# A minibinder against a DUF7716 domain-containing protein

The target was a DUF7716 domain-containing protein from Gammaproteobacteria, possibly a single domain of it: MRSEQTLKSILESLDDFPWDHELYVKDAELKDSHAVALVLQDDAEVDRDSDDEPAFASSRGYQYFMPIADLQNVKDNLQQQDGCLTLEKLINAIRFYRQNDGFQTISS

The starting design was an 80-residue minibinder: SRRRYRKIVVPVPAEIADELRDAFLRGERDVEATGPDEITITVGDVVITADADDVDADDILSLTIAKDGDEVVFIVRVRR

In silico complex, binder last:
């Protein structure tokens, strides 16, 4: 149900996470890939705080970032455009997607 | 952003799932409320309507697609 790992570790194993889970982070700008992030399933049975956020996340300073399904789609879209997938490229594509609600186009 | 939403899960017929996911990944997607209890998802040339209780155009927050093995679903997030 819950997994705490570095952002780097999560993104390198992204396809191993269930699509119905959510990513939570302490820094929404994703400046440090070695910072610890949280993957959890936010369902009806999770304990919540007074702001209706998962208590485990809010009590540890995590903020909601993005669904795992969207992260997986960003990765797959990037791979279709650029066969040389790196962590830096993936993080840039994720930032673009979150900011623009759409996929980044990679110039050749 | 605070997550005050509900999810509407719309199954995709297996026969078109791969084509539909590929079109979604190219960015060819849209979702709209087309009636008080209806949403319409458009991906490329494919149009799918689904029942969605009490959905208003301003309440639709996002559309995504998910693949779990051979199953493909759309997930529409709607403000509670």
């Amino acid at each position: 149900m819950r997994s705490e790992q570095t952002l780097k570790s999560i993104l390198e194993s992204l396809d191993d996470f269930p699509w119905d889970h959510e990513l939570y982070v302490k820094d929404a700008e994703l400046k440090d890939s070695h910072a610890v992030a949280l993957v959890l399933q936010d369902d009806a049975e999770v304990d919540r705080d007074s702001d209706d956020e998962p208590a485990f996340a809010s009590s540890r300073g995590y903020q909601y970032f993005m669904p795992i399904a969207d992260l997986q789609n960003v990765k797959d879209n990037l791979q279709q455009q650029d066969g040389c997938l790196t962590l830096e490229k993936l993080i840039n594509a994720i930032r673009f997607y979150r900011q623009n609600d759409g996929f980044q186009t990679i110039s050749s | 952003s605070r997550r005050r939403y509900r999810k509407i899960v719309v199954p995709v017929p297996a026969e078109i799932a791969d084509e539909l996911r590929d079109a979604f990944l190219r960015g060819e997607r849209d979702v709209e409320a087309t009636g008080p209890d209806e949403i319409t998802i458009t991906v490329g040339d494919v149009v799918i309507t689904a029942d969605a209780d009490d959905v208003d155009a301003d309440d639709i927050l996002s559309l995504t697609i998910a693949k779990d093995g051979d199953e493909v679903v759309f997930i529409v997030r709607v403000r509670r």

The target's site combined acidic and aromatic surfaces. A helical face presented Asp70, Asn73, Asp76 and Asn77, with Tyr97 and Phe103 nearby. Trp19 sat in a loop, and Glu22, Asp42 and Tyr64 formed a further patch.

The binder met the helical face with helix 1 and strand 5, covered the tryptophan with strands 5 and 6, and reached the remaining patch with its basic N-terminal segment. All structures and binding outcomes here were computed, and experiments might show something different. Each design was compared with the template, meaning the best design up to that point.

## Helix 1 and the neighboring strands

The first design was F24Y+V47E. Binder Phe24, in helix 1, only grazed target Asn73 and Phe103, while binder Val47, in strand 4, had no lasting contact. The pair was predicted to bind more tightly and became the template.

Tyr24 now rested against both target residues, and Glu47 stayed out of the interface. Binder Lys7 gained a salt bridge to target Asp42, while binder Arg77 lost one to target Glu22. A better-seated ring seemed the likelier cause, although neither edit was tested alone.

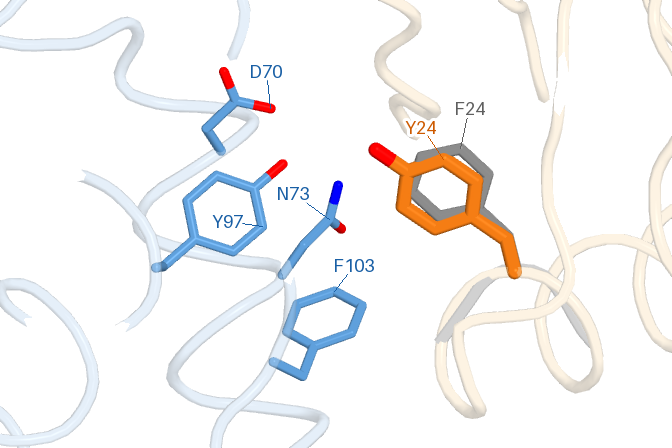
F24Y is shown with the old side chain in gray, the new one in orange, and target Asp70, Asn73, Tyr97 and Phe103 in blue. Each close-up shows one of several predicted models, with close polar atoms joined by dashes; only those that persist from model to model count as bonds in the text.

K7D+Y24R+L25N changed that tyrosine, the strand 1 lysine paired with target Asp42, and helix 1 Leu25, which lay against target Asn73 and Asp76. The calculation strongly disfavored it. No reliable placement emerged, so the contacts could not be read. Plausibly, the helix lost its hydrophobic face just as an aspartate was turned toward an acidic patch.

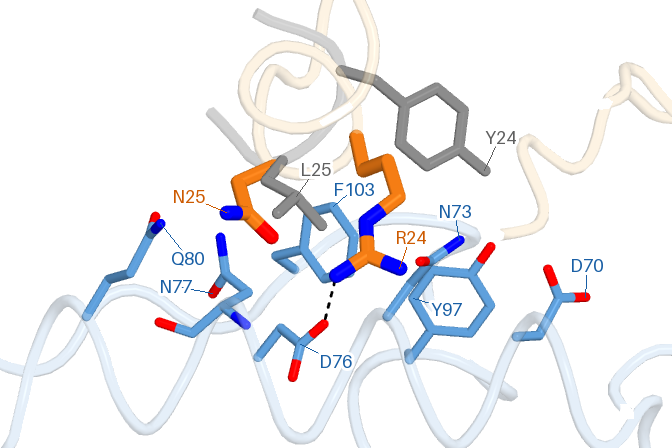
L25N and Y24R are shown with target residues including Asn73, Asp76, Asn77 and Phe103.

Next came R29K+A66G+R77F. In strands 2, 5 and 6 respectively, binder Arg29 hydrogen-bonded to target Tyr97, Ala66 met target Trp19, and Arg77 leaned on target Pro67. The design was predicted to bind worse. Phe77 kept the proline contact, but Lys29 had no regular partner and Gly66 only skimmed the tryptophan. Glycine removes a methyl group and tends to loosen a strand, which may have contributed.

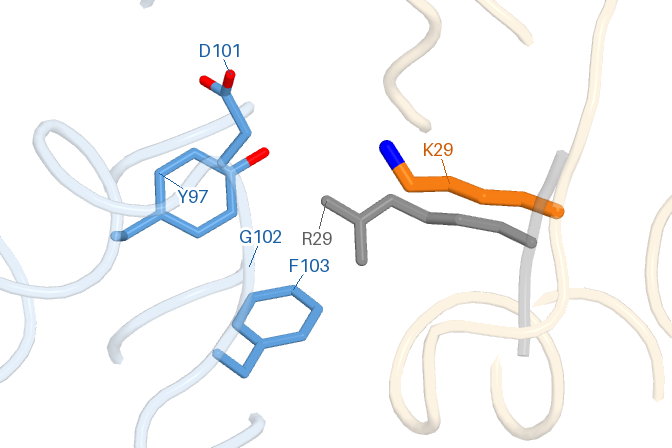
R29K is shown beside target Tyr97, Asp101, Gly102 and Phe103.

S1L+Y24K+I65Y replaced the binder's tyrosine over target Asn73 and Phe103, its Ser1, which brushed target Tyr64, and its strand 5 Ile65, whose backbone hydrogen-bonded to target Asn73. Predicted binding was much weaker. The binder shifted, leaving Leu1 free and Lys24 only just reaching target Gln80, although Tyr65 kept the backbone bond and lay against the asparagine. Losing the ring at 24 or adding bulk at 65 could have driven the move.

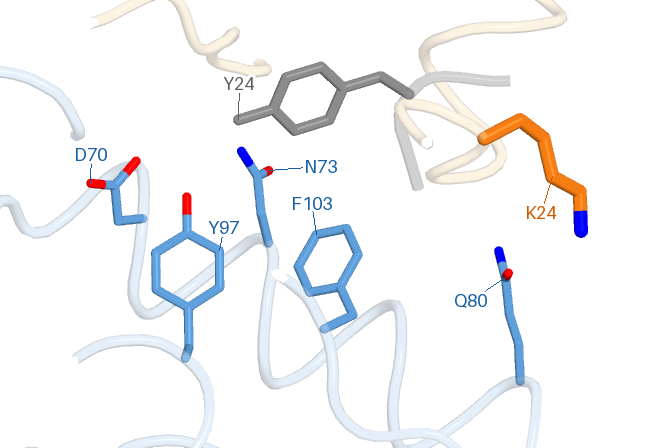
Y24K is shown with target residues including Asn73, Gln80 and Phe103.

R2L+R21P+R29I removed three binder arginines: Arg2 lay against target Glu53, helix 1 Arg21 formed a salt bridge with target Asp76, and Arg29 bonded to target Tyr97. This was predicted to bind far worse. None of the replacements held a contact, and the binder settled in a different position. Proline lacks the amide hydrogen that a helix uses, so distortion of helix 1 was a reasonable suspect.

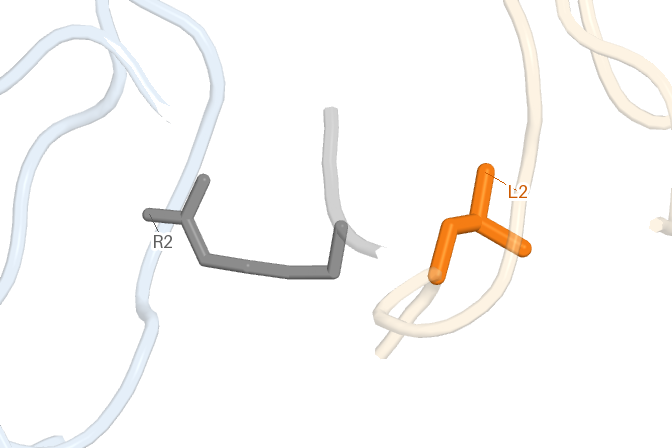
R2L is shown with the old binder overlaid on the new pose and no target residue near enough to draw.

## Strand 5 and the N-terminal loop

I65G+A66E altered adjacent binder residues, one bonded through its backbone to target Asn73 and the other resting on target Trp19. It was heavily disfavored by the calculation, which found no dependable binding geometry. Glycine may have destabilized the strand, and a carboxylate probably suited the indole poorly.

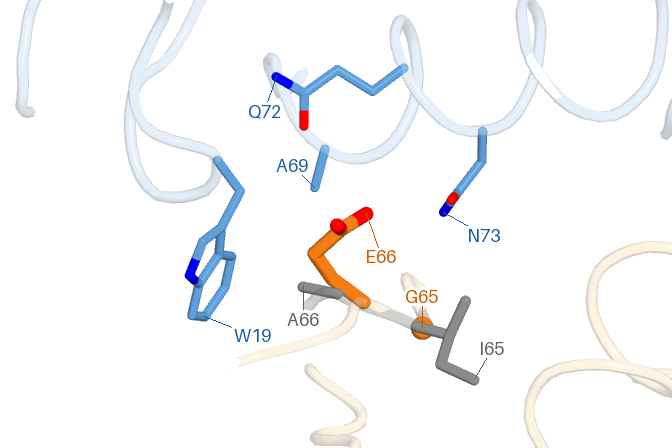
A66E and I65G are shown with target Trp19, Ala69, Gln72 and Asn73.

S1H+R2Q changed the binder's tip, which lightly touched target Tyr64 through Ser1 and met target Glu53 through Arg2. Predicted binding was essentially unchanged, and the template was kept. Neither new residue engaged the target, suggesting that the old contacts had been worth little.

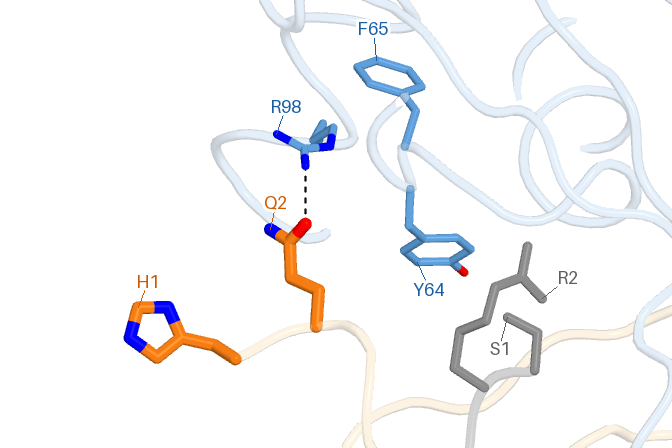
R2Q and S1H are shown near target Tyr64, Phe65 and Arg98, with the old binder overlaid on the new pose.

## Around target Asn73 and Phe103

R21N+G27Q replaced the binder arginine paired with target Asp76 and a glycine, in the loop after helix 1, that scarcely reached target Phe103. The calculation favored this design, and both edits were carried forward.

Gln27 lay along target Gly102 and Phe103 and hydrogen-bonded to the latter's backbone, and binder Leu25 also reached that phenylalanine. Asn21 had no stable partner, and binder Lys7 lost its bridge to target Asp42. The closer fit around the target loop apparently outweighed the lost charge pairs.

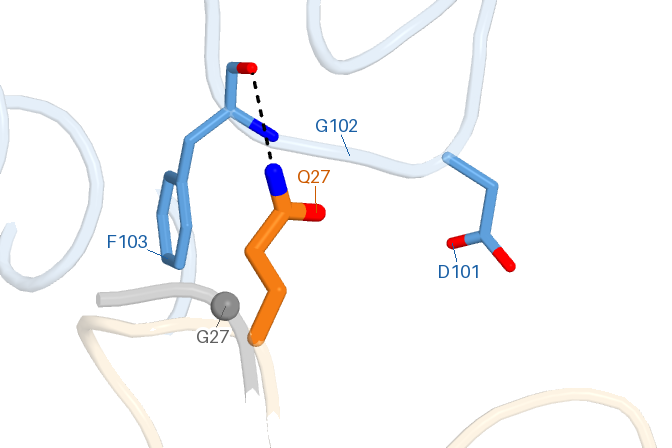
G27Q is shown beside target Asp101, Gly102 and Phe103.

In Y24R+L25N+K67G, the replaced binder Tyr24 and Leu25 both covered target Asn73 and Phe103, while strand 5 Lys67 grazed target Trp19. The design was predicted to bind much more weakly. Arg24 hydrogen-bonded to target Asn73 and Asn25 to target Gln80, and Gly67 still grazed the tryptophan. However, binder positions 24, 25 and 27 all let go of target Phe103, and the new polar bonds seemed a poor exchange for burying that ring.

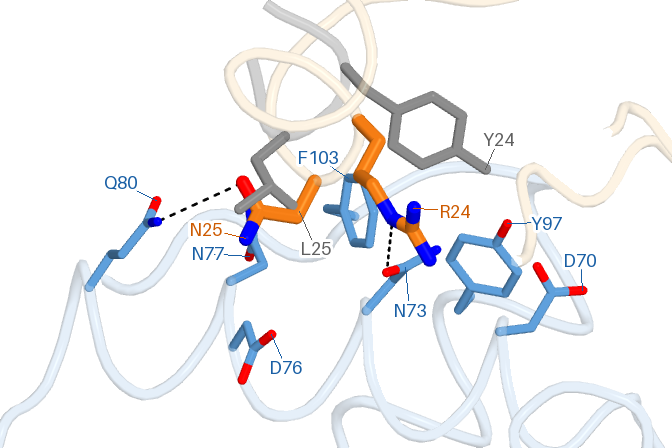
L25N and Y24R are shown with target residues including Asn73, Asn77, Gln80 and Phe103.

L25T+Q27L+R77E changed the binder's leucine and glutamine at target Phe103, plus Arg77, by now only lightly touching target Tyr64. It was strongly disfavored in the calculation. Thr25 still reached the phenylalanine and hydrogen-bonded to target Asn77, but Leu27 and Glu77 were unengaged, and the binder moved so that its Tyr24 lost its packing. Leucine could not replace the glutamine's side-chain hydrogen bond, and extra negative charge may have been unwelcome at this acidic site.

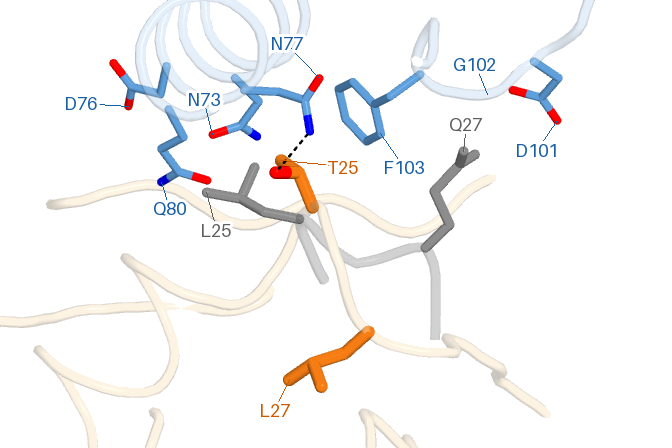
L25T and Q27L are shown with target residues including Asn73, Asn77, Gly102 and Phe103.

R2H+I65N+K67E followed. In this template binder Arg2 had no persistent contact, Ile65 made its backbone bond to target Asn73, and Lys67 brushed target Trp19. The result was predicted to bind far worse. The contacts did not explain it well, since those at 65 and 67 survived and His2 gained target Glu53 and Tyr64. Asparagine's poor fit to strands, or the reversed charge, might have mattered.

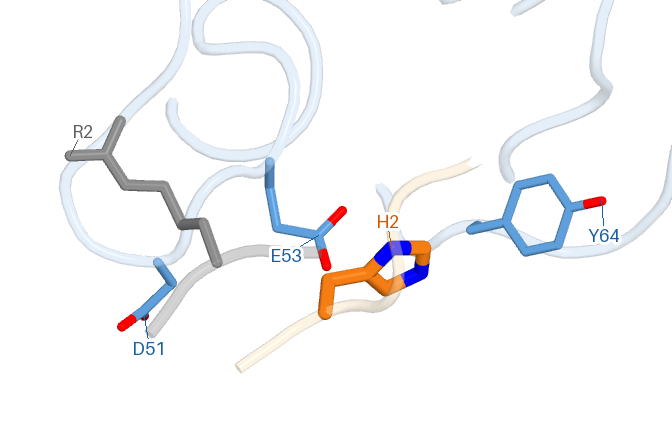
R2H is shown near target Asp51, Glu53 and Tyr64, with the old binder overlaid on the new pose.

Y24H+K67L exchanged the binder's ring over target Asn73 and Phe103, along with the lysine at the edge of target Trp19. Modelled binding weakened sharply. Leu67 touched as lightly as the lysine had, but His24 kept only the asparagine, and binder Leu25 also lost the phenylalanine. A smaller, more polar ring was probably insufficient here, though the second edit could have contributed.

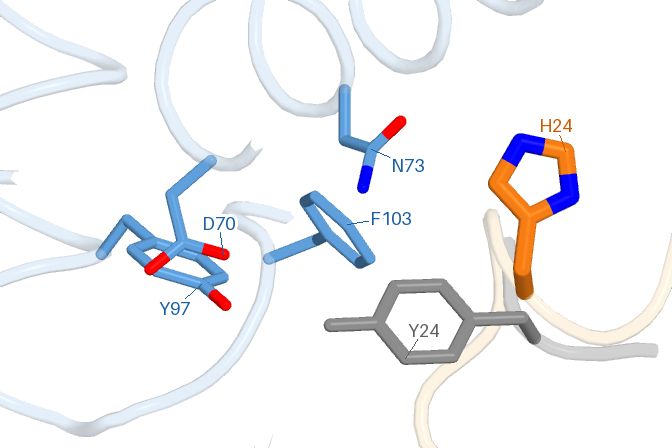
Y24H is shown with target Asp70, Asn73, Tyr97 and Phe103.

## The sheet over target Trp19 and its flanks

Y24R+A66L+I75V changed the same binder tyrosine together with Ala66 and strand 6 Ile75, both seated on target Trp19. It was predicted to bind much more weakly. Arg24 bonded to target Asn73 and formed a salt bridge with target Asp76, yet neither it nor binder Leu25 held target Phe103. Leu66 met the tryptophan, but binder Val73 lost it and Val75 hardly reached it. Both aromatic patches were less well covered, which likely cost more than the salt bridge returned.

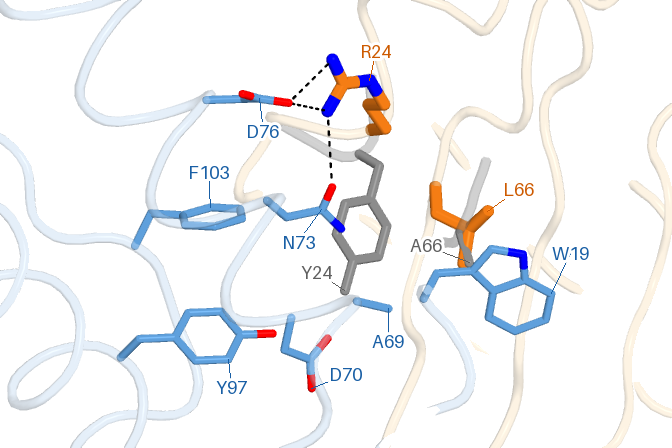
Y24R and A66L are shown with target residues including Trp19, Asn73, Asp76 and Phe103.

Y5M+R29K+V73I involved binder Tyr5, in strand 1 and by now without a regular partner, Arg29, bonded to target Tyr97 and the backbone of target Asp101, and strand 6 Val73, on target Trp19. The design was predicted to bind better and became the template.

Ile73 stayed on the tryptophan, while Met5 and Lys29 made no lasting contact, so the bonds from position 29 appeared dispensable. Binder Arg2 gained a salt bridge to target Asp42 and a hydrogen bond to the target's own Tyr24. Isoleucine's extra carbon may have improved the fit, but its effect was not isolated.

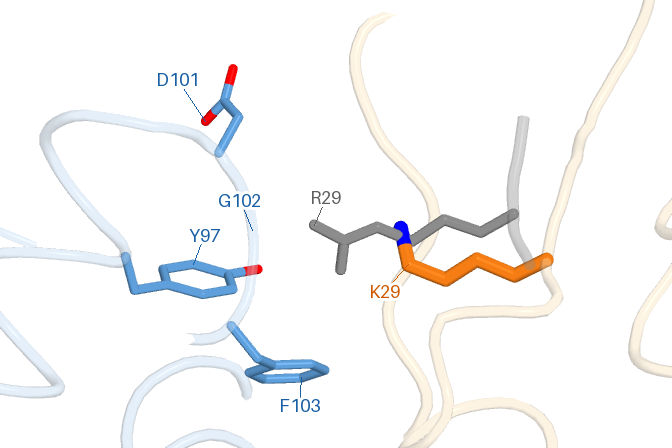
R29K is shown with target Tyr97, Asp101, Gly102 and Phe103.

R2I+I65T+I73F replaced that newly engaged binder arginine and the isoleucines at target Asn73 and Trp19. The calculation disfavored it by a wide margin. Ile2 retained only a contact with target Tyr64, while Thr65 added a hydrogen bond to target Asn73. Binder Phe73 left the tryptophan, and binder Asp68 lost its hydrogen bond to it. The phenyl ring may have been too bulky, and the lost polar contacts at position 2 may have added to the cost.

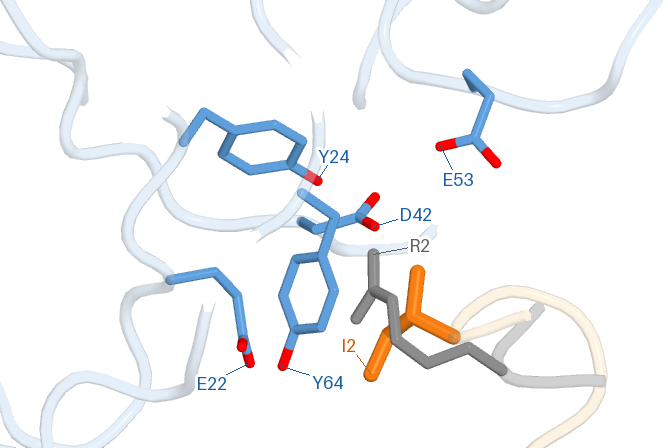
R2I is shown with target Glu22, Tyr24, Asp42, Glu53 and Tyr64.

V9A+K67A+D68E changed binder Val9 in strand 1 and Asp68 in strand 5, both against target Trp19, and Lys67, now paired with target Asp76. It was predicted to bind far more weakly. Glu68 and the backbone of Ala67 hydrogen-bonded to the tryptophan, but the packing from positions 9 and 68 was gone, as was the salt bridge. Hydrogen bonds again seemed unable to replace a close fit around a ring.

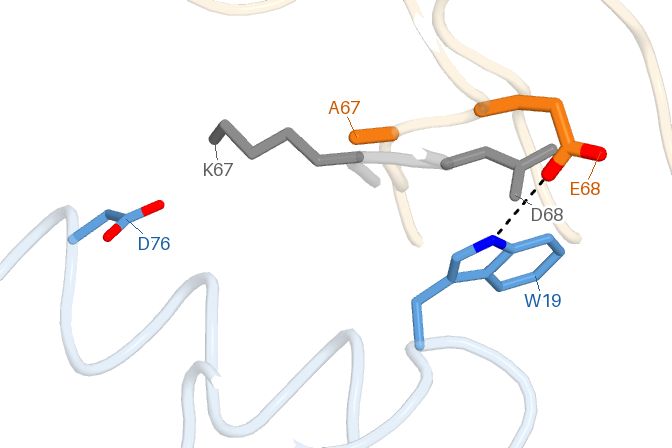
D68E and K67A are shown with target Trp19 and Asp76.

## The interface as a whole

The best design carried Y5M+R21N+F24Y+G27Q+R29K+V47E+V73I. It was predicted to bind far better than the start, with a confidently modelled interface.

Its sequence was: SRRRMRKIVVPVPAEIADELNDAYLRQEKDVEATGPDEITITVGDVEITADADDVDADDILSLTIAKDGDEVIFIVRVRR

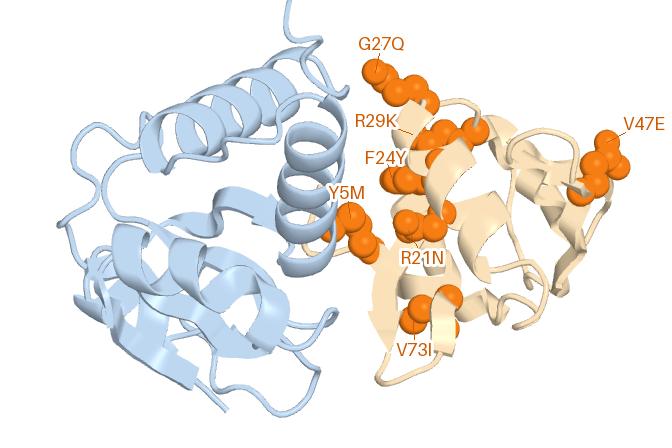
The final complex is shown with the target in pale blue, the binder in pale orange, and side chains that differ from the start as orange spheres.

Above all, the predictions favored covering target Phe103 and Trp19. For the phenylalanine, they favored a binder with a large aromatic at 24, leucine at 25, and a glutamine at 27 able to bond to the target backbone. For the tryptophan, they favored a snug aliphatic bed of binder Val9, Ile73 and Ile75 with a small Ala66, edged by a hydrogen bond from Asp68.

Polar contacts completed the favored interface. Binder Thr64 bonded to target Asp70 and the backbone of binder Ile65 to target Asn73, while binder Arg2, Lys7 and Lys67 paired with target Asp42, Glu22 and Asp76, respectively. These salt bridges varied between templates, so basic side chains near the acidic surface seemed more relevant than any particular pairing.

The calculation disfavored designs with charged or smaller polar residues at binder 24 and 25, proline in helix 1, glycine in strand 5, replacements for Ile65, or basic residues turned acidic. It also disfavored designs that trimmed the bed under the tryptophan or added much bulk to it. Because every design combined edits, these preferences applied more firmly to whole patches than to single residues.